Computed lessons from a minibinder against the sulfur carrier protein ThiS

The target is ThiS, a sulfur carrier protein from Moraxellaceae, which carries sulfur for thiamine synthesis on its C-terminal glycine. Everything here, structures and binding effects alike, is computed; nothing has been measured at the bench.

Target sequence: MNTYTNVHINGEARQVKSVTLADLIIELGLQDKRLAVELDEMLVPKSKHAETALYENAKIEIIQAVGGG

The binder is a helical minibinder of 89 residues.

Starting design: MSLEERQLDFFERRFSIYLRRGGSFFLSFAIAFSDLHERFPGARVSVDDILDRARRAVRAMPGGGGISPEKLERKLDRFREMYREMFEQ

In the starting model, helices 1 and 2 of the binder lie against strand residues of the target (L35 to E38, E61, I63 and Q64) and against its C-terminal tail. On helix 1, the binder's R14 and Y18 each hydrogen-bond to the backbone of the target's V66, and Y18 also covers I63 and A65. On helix 2, L27 and I31 sit over the nonpolar strand surface, while A30 meets L43. Polar contacts frame this core: binder S24 hydrogen-bonds to target E38, and binder S34 and D35 engage target R34, S34 by a hydrogen bond and D35 by a salt bridge. Binder E38 also rests on R34. Each variant below is built on the current lead, which at first is this design.

1. The first substitution is R21M, on helix 1. R21 only grazes the target's V66. In the R21M variant, the predicted interaction with the target is greatly strengthened, and it becomes the current lead. M21 now rests firmly against V66, although I31 loses its contact with A36. A likely reason is that a nonpolar side chain suits a valine better than a charged one does.

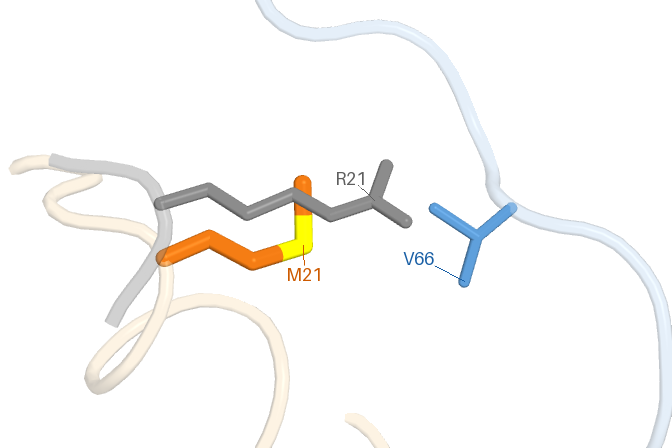
Close-up of R21M with the target's V66 drawn; the old side chain is gray, the new one orange and the target's residue blue. Only one of the repeated predictions is pictured each time, with dashes for its possible hydrogen bonds; the text goes by what most predictions agree on, which may be fewer bonds.

2. R78Y changes a residue on helix 4. R78 has no steady contact with the target. Against the current lead, R78Y is predicted to leave the binder about unchanged, and the lead stays as it is. Y78 makes no steady contact either, which fits the lack of effect.

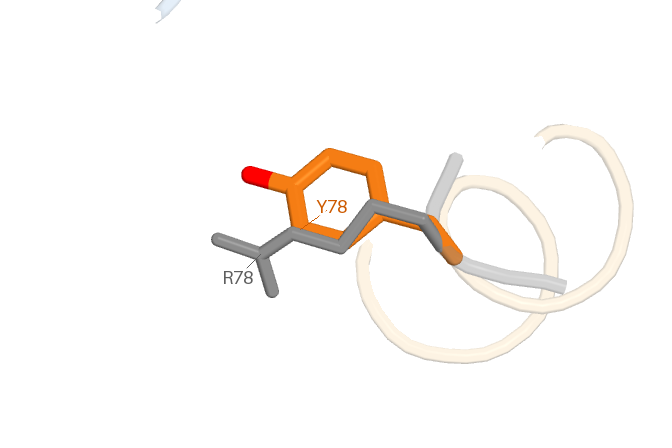
Close-up of R78Y; no target residue is close enough to be drawn.

3. L27M and I31D are made together on helix 2. L27 covers target residues A36, V37, E38, E61 and I63; I31 covers L35, I63 and A65. Next to the current lead, the L27M, I31D variant is predicted to bind the target far worse, so it is dropped. The model gives no reliable placement, hence no new contacts to read. Putting a charge where I31 met nonpolar residues is a plausible cause, but the pair cannot be separated.

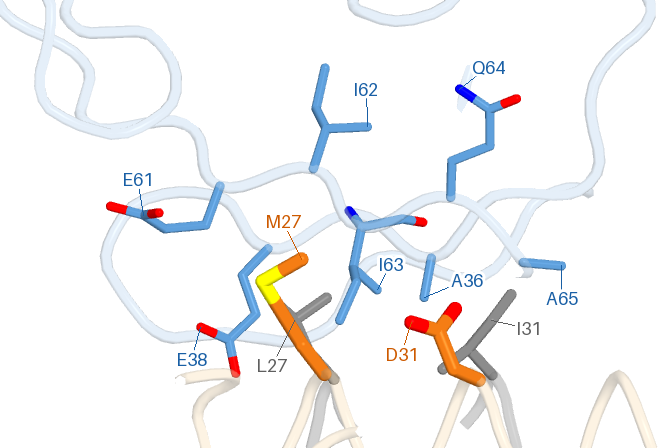
Close-up of L27M and I31D, the variant laid onto the earlier design's pose, with target residues A36, E38, E61, I62, I63, Q64 and A65 drawn.

4. Y18M replaces the helix 1 tyrosine that packs on the target's I63, A65 and V66 and hydrogen-bonds to the backbone of V66. Predicted engagement of the target by the Y18M variant wanes severely, and the lead is kept. No dependable pose emerges. Methionine is nonpolar but cannot supply the tyrosine's side-chain hydrogen bond, which probably matters here.

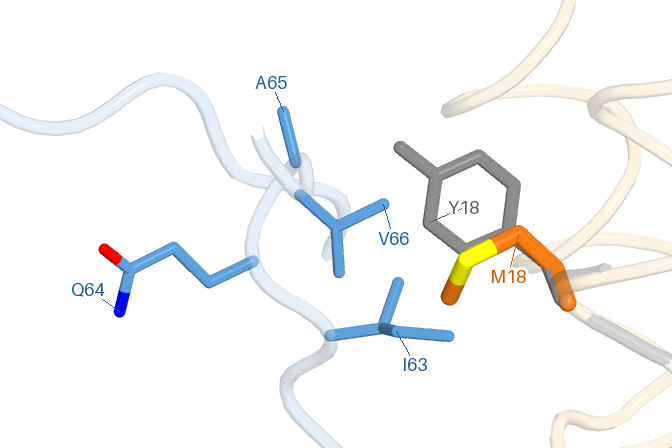
Close-up of Y18M, the variant laid onto the earlier design's pose, with target residues I63, Q64, A65 and V66 drawn.

5. R13Q, Y18W and M82V come together. R13, on helix 1, merely brushes the target's G69; Y18 plays the part just described; M82, on helix 4, packs on L43. The triple substitution is predicted to compromise affinity for the target badly, and the lead does not change. The model does not settle on a binding pose. Y18 is the most exposed to blame, given how Y18M fares alone, but this variant does not isolate it.

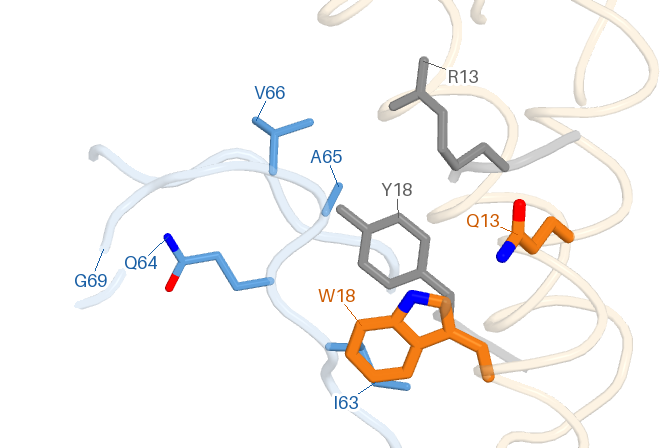
Close-up of Y18W and R13Q with target residues I63, Q64, A65, V66 and G69 drawn.

6. M86F alters helix 4, where M86 packs on the target's P45. In the M86F variant, the predicted interaction with the target is strengthened, and F86 is carried forward. F86 packs on the same proline. The contact list is unchanged, so the gain is not explained by it; an aromatic ring against proline is often favorable, which may contribute.

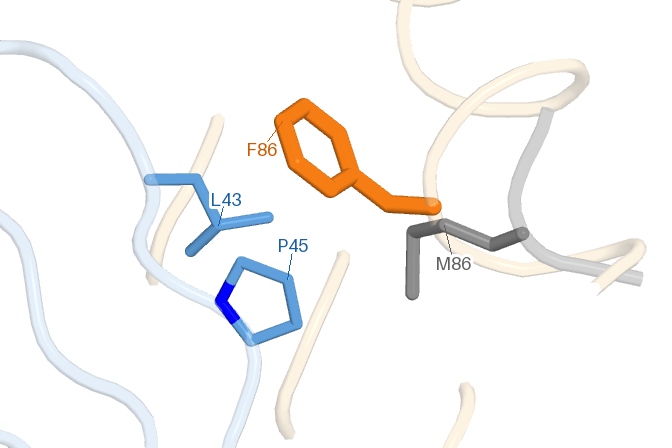
Close-up of M86F with target residues L43 and P45 drawn.

7. A30V enlarges a small residue on helix 2 that packs on the target's L43. Against the current lead, A30V is predicted to leave a poorer binder, and A30 is retained. V30 keeps L43 and adds A36, so the contacts alone would not foretell a loss. The extra bulk may be unwelcome in a close-packed spot.

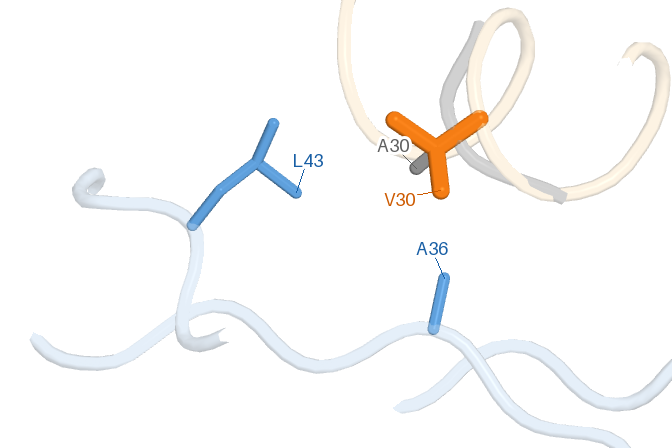
Close-up of A30V with target residues A36 and L43 drawn.

8. I17M, F26M and L27D are introduced together. I17, on helix 1, grazes the target's V66; F26, on helix 2, grazes E38 and L43; L27 covers A36, V37, E38, E61 and I63. Next to the current lead, this variant is predicted to bind far worse, and none of the three is kept. Its pose is unreliable. L27D would set a negative charge near the target's own acids, E38 and E61, a likely though unisolated source of trouble.

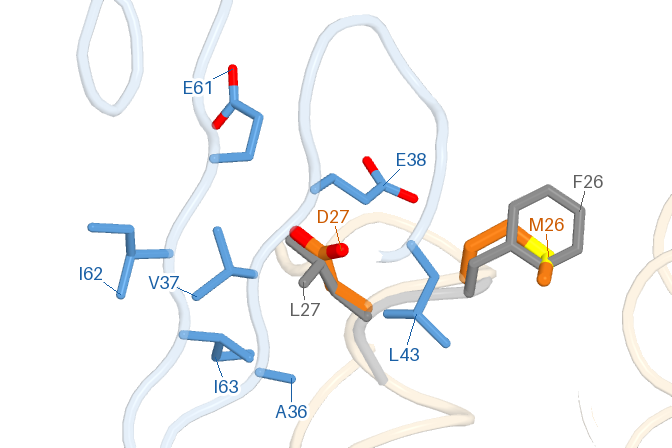
Close-up of L27D and F26M, the variant laid onto the earlier design's pose, with target residues A36, V37, E38, L43, E61, I62 and I63 drawn.

9. L27I tests a same-sized nonpolar side chain at the center of helix 2's contact, where L27 touches A36, V37, E38, E61 and I63 of the target. Predicted engagement by the L27I variant wanes sharply, and L27 remains. I27 keeps every one of those contacts and adds I62. Nothing in the contacts explains the loss.

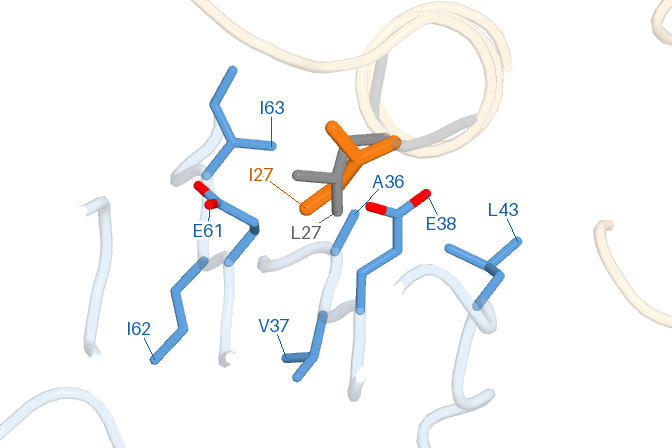
Close-up of L27I with target residues A36, V37, E38, L43, E61, I62 and I63 drawn.

10. I31F places an aromatic ring on helix 2 where I31 packs on the target's L35, A36, I63 and A65. The I31F substitution is predicted to compromise affinity severely, and I31 stays. The variant has no trustworthy pose. Phenylalanine is also nonpolar, so its larger size is the more likely problem.

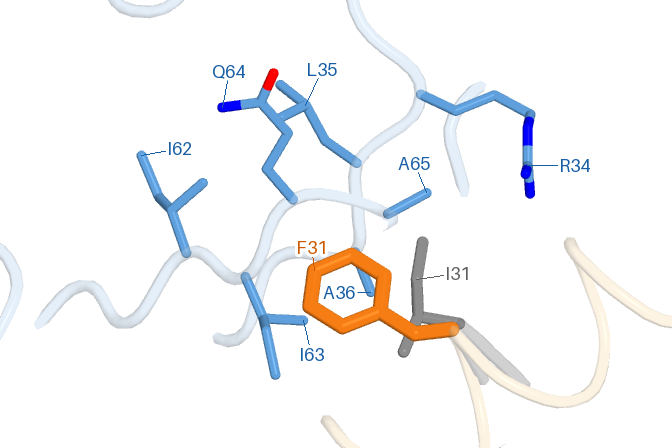
Close-up of I31F, the variant laid onto the earlier design's pose, with target residues R34, L35, A36, I62, I63, Q64 and A65 drawn.

11. L27V and R78Y are paired. L27 has its usual span of A36, V37, E38, E61 and I63 on the target, and R78 now grazes M42. In this variant, the predicted interaction with the target is weakened, and the lead is unchanged. V27 reaches only A36, E38 and I63, and Y78 finds no steady contact. The shorter side chain's reduced coverage may be the cause, especially as R78Y alone was about neutral in an earlier lead.

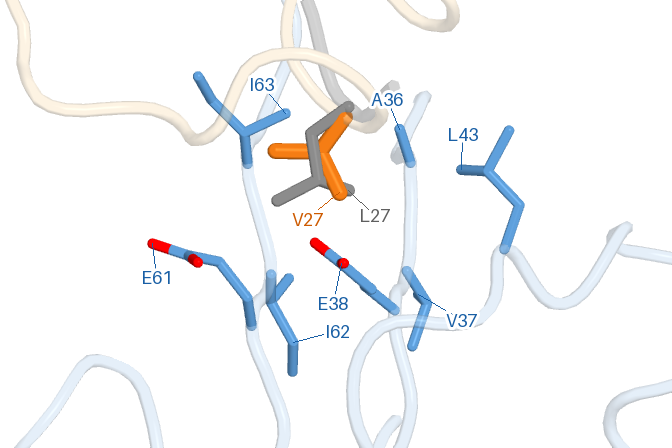
Close-up of L27V with target residues A36, V37, E38, L43, E61, I62 and I63 drawn.

12. L27W and M82N act on two helices. L27 spans the strand residues as before, and M82 on helix 4 packs on the target's L43. Against the current lead, the pair is predicted to leave a far poorer binder, and neither is carried forward. No firm pose results. Tryptophan's bulk and asparagine's polarity both look ill suited to these nonpolar contacts, but their shares cannot be told apart.

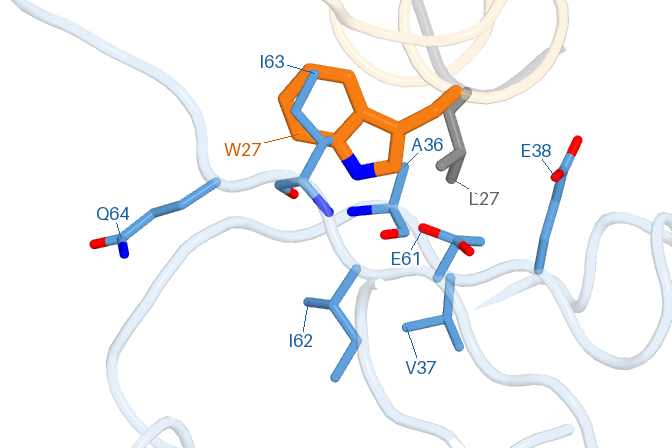
Close-up of L27W, the variant laid onto the earlier design's pose, with target residues A36, V37, E38, E61, I62, I63 and Q64 drawn.

13. F26L and L27V change neighbors on helix 2. F26 only skims the target's E38 and L43, while L27 packs on A36, V37, E38, E61 and I63. Next to the current lead, the F26L, L27V variant is predicted to bind the target better, and both are carried forward. L26 packs on E38, E41 and L43, and V27 holds all of L27's contacts. I31 gains R34, while F86 loses P45. The fuller nonpolar contact of L26 with L43 may help, though the two substitutions are not separated.

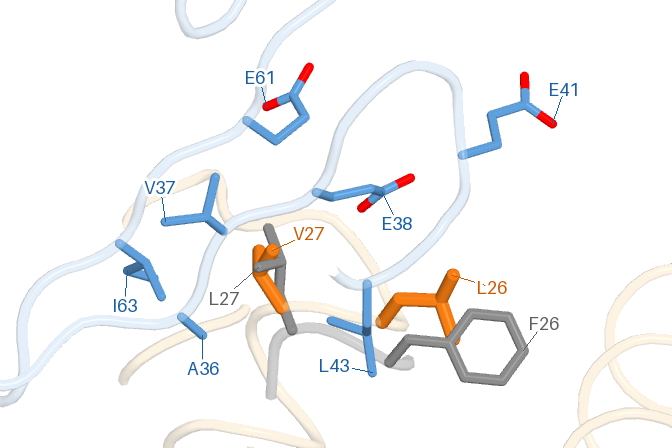
Close-up of L27V and F26L with target residues A36, V37, E38, E41, L43, E61 and I63 drawn.

14. V27I and S34G are made on helix 2. V27 packs on the target's A36, V37, E38, E61 and I63; S34 hydrogen-bonds to R34. Predicted engagement of the target by this variant wanes markedly, so V27 and S34 remain. I27 trades E38 for I62, and G34 only brushes R34. Binder E38 now forms a salt bridge with R34 in place of its packing. Glycine has no side chain to hydrogen-bond, a probable cost, but the effect of V27I is mixed in.

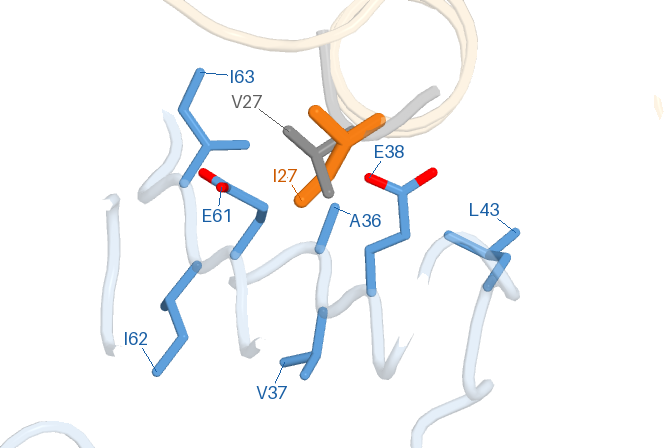
Close-up of V27I with target residues A36, V37, E38, L43, E61, I62 and I63 drawn.

15. R78Y, F79S and F86Y all fall on helix 4, and none of the three original residues has a steady target contact in the current lead. Together they are predicted to boost affinity for the target, and all three are carried forward. Y78 now packs on L43 and hydrogen-bonds to its backbone, while binder K75 gains a salt bridge with target E41. S79 and Y86 still touch nothing steadily. Tyrosine's mix of ring and polar group fits the new contact, but the gain belongs to the set.

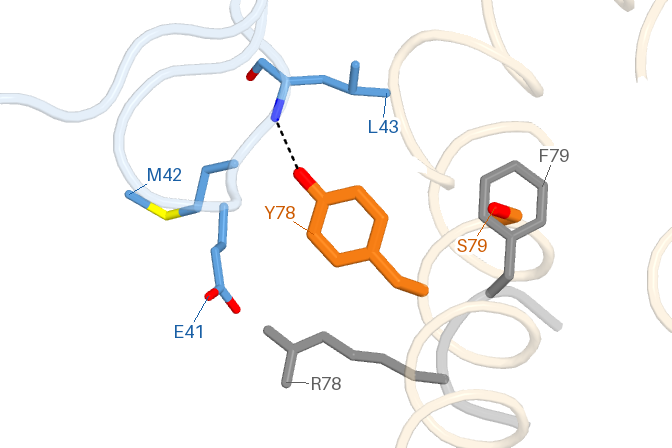
Close-up of R78Y and F79S with target residues E41, M42 and L43 drawn.

16. R14E, I31L and E38S are combined. R14 hydrogen-bonds to the backbone of the target's V66 and G67, I31 packs on R34, L35, A36, I63 and A65, and binder E38 lightly touches R34. In this variant, the predicted interaction with the target is greatly weakened, and the lead stands. E14 only grazes V66 and G67, L31 loses R34, and S38 skims G68. Elsewhere, L26 loses target E38, V27 loses V37 and K75 loses E41. The missing R14 hydrogen bond is a reasonable suspect among several changes.

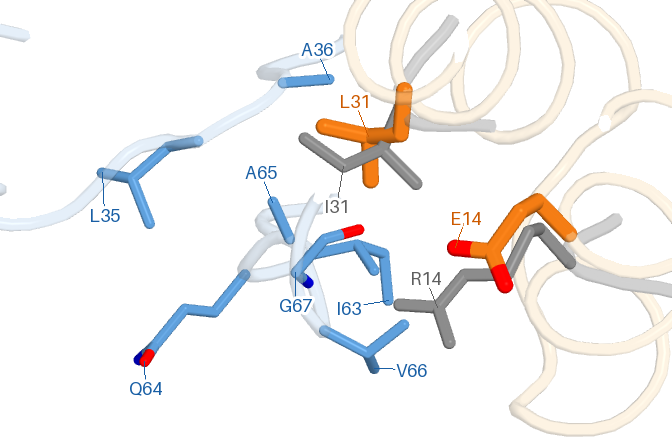
Close-up of I31L and R14E with target residues L35, A36, I63, Q64, A65, V66 and G67 drawn.

17. R14L and V27I again touch both helices: R14 with its hydrogen bond to the backbone of V66 and G67, V27 with its packing on A36, V37, E38, E61 and I63. Against the current lead, the pair is predicted to leave a far poorer binder, and it is set aside. L14 merely grazes the tail, and I27 swaps E38 for I62. L26, I31 and K75 lose their contacts with E38, R34 and E41, respectively. Leucine cannot form the side-chain hydrogen bond, a likely part of the loss.

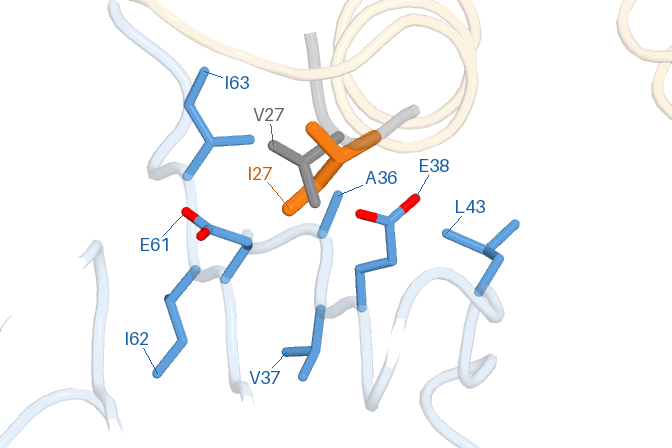
Close-up of V27I with target residues A36, V37, E38, L43, E61, I62 and I63 drawn.

18. R14Q, V27A and Y86F are tried together. R14 and V27 hold the contacts just described, and Y86 has no steady one. Next to the current lead, the variant is predicted to bind the target far worse, and the lead is retained. Q14 only grazes V66, A27 keeps just E38 and I63, and F86 still touches nothing steadily. L26 loses E38 and L43, and I31 loses I63. Alanine is probably too small to cover this surface, though the loss of R14's hydrogen bond is confounded with it.

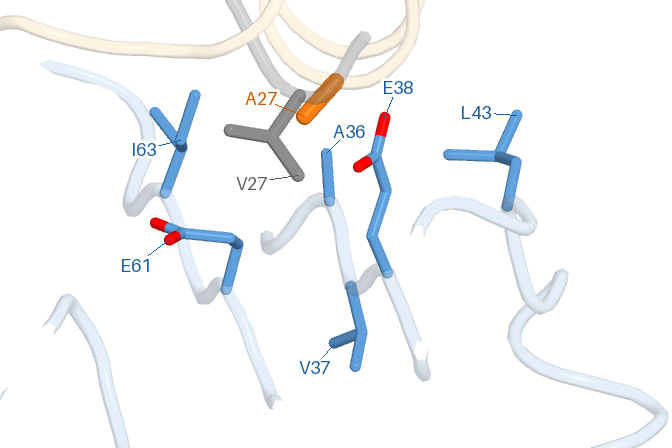
Close-up of V27A with target residues A36, V37, E38, L43, E61 and I63 drawn.

19. D35Y replaces the helix 2 acid that forms a salt bridge with the target's R34. Predicted engagement of the target by the D35Y variant wanes drastically, and D35 is kept. The model offers no reliable pose. Tyrosine carries no negative charge to pair with the arginine, which is the simplest explanation.

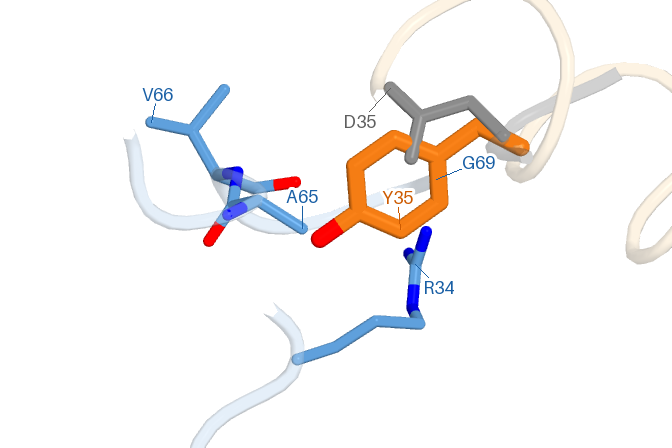
Close-up of D35Y, the variant laid onto the earlier design's pose, with target residues R34, A65, V66 and G69 drawn.

The best design overall is therefore the lead from variant 15. It differs from the start by R21M, F26L, L27V, R78Y, F79S and M86Y (the last reached by way of phenylalanine), and it is predicted to bind far better than the start, with a confidently modelled interface.

Final design: MSLEERQLDFFERRFSIYLRMGGSFLVSFAIAFSDLHERFPGARVSVDDILDRARRAVRAMPGGGGISPEKLERKLDYSREMYREYFEQ

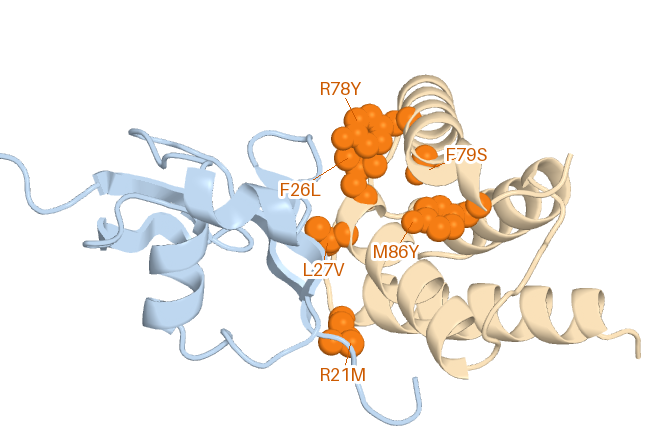
The whole final complex, target pale blue and binder pale orange, with the side chains that differ from the start as orange spheres.

What the predictions favor is a nonpolar center held in place by specific polar contacts. At the center, positions 27 and 31 cover the target's strand residues. Position 31 favors isoleucine: phenylalanine alone is heavily penalized, and aspartate and leucine fail in combinations. Position 27 is exacting. Leucine serves the early leads and valine serves beside L26, but isoleucine does badly even alone, and methionine, aspartate, tryptophan and alanine appear only in losing combinations. Matching contacts are thus no guarantee of a good fit.

Around L43, the predictions favor a small alanine at 30, leucine at 26, tyrosine at 78 and probably methionine at 82, whose replacements were never tested alone. Toward the tail, Y18 should stay, as both packing and hydrogen bonding are at stake; M21 adds nonpolar contact with V66; and R14 appears valuable for its hydrogen bond to the backbone, since glutamate, leucine and glutamine all lose it, though always alongside other changes.

At the edges, charge and polarity should match the target: an acid at 35 for R34, a lysine at 75 for E41, and serines at 24 and 34 for E38 and R34, with the case for S34 resting on a paired change and S24 untested. Best avoided are acids over the nonpolar strands or near E38 and E61, added bulk at 30 or 31, and the loss of D35's charge. Position 86 is less clear: phenylalanine helps there on its own, yet the final tyrosine makes no steady contact.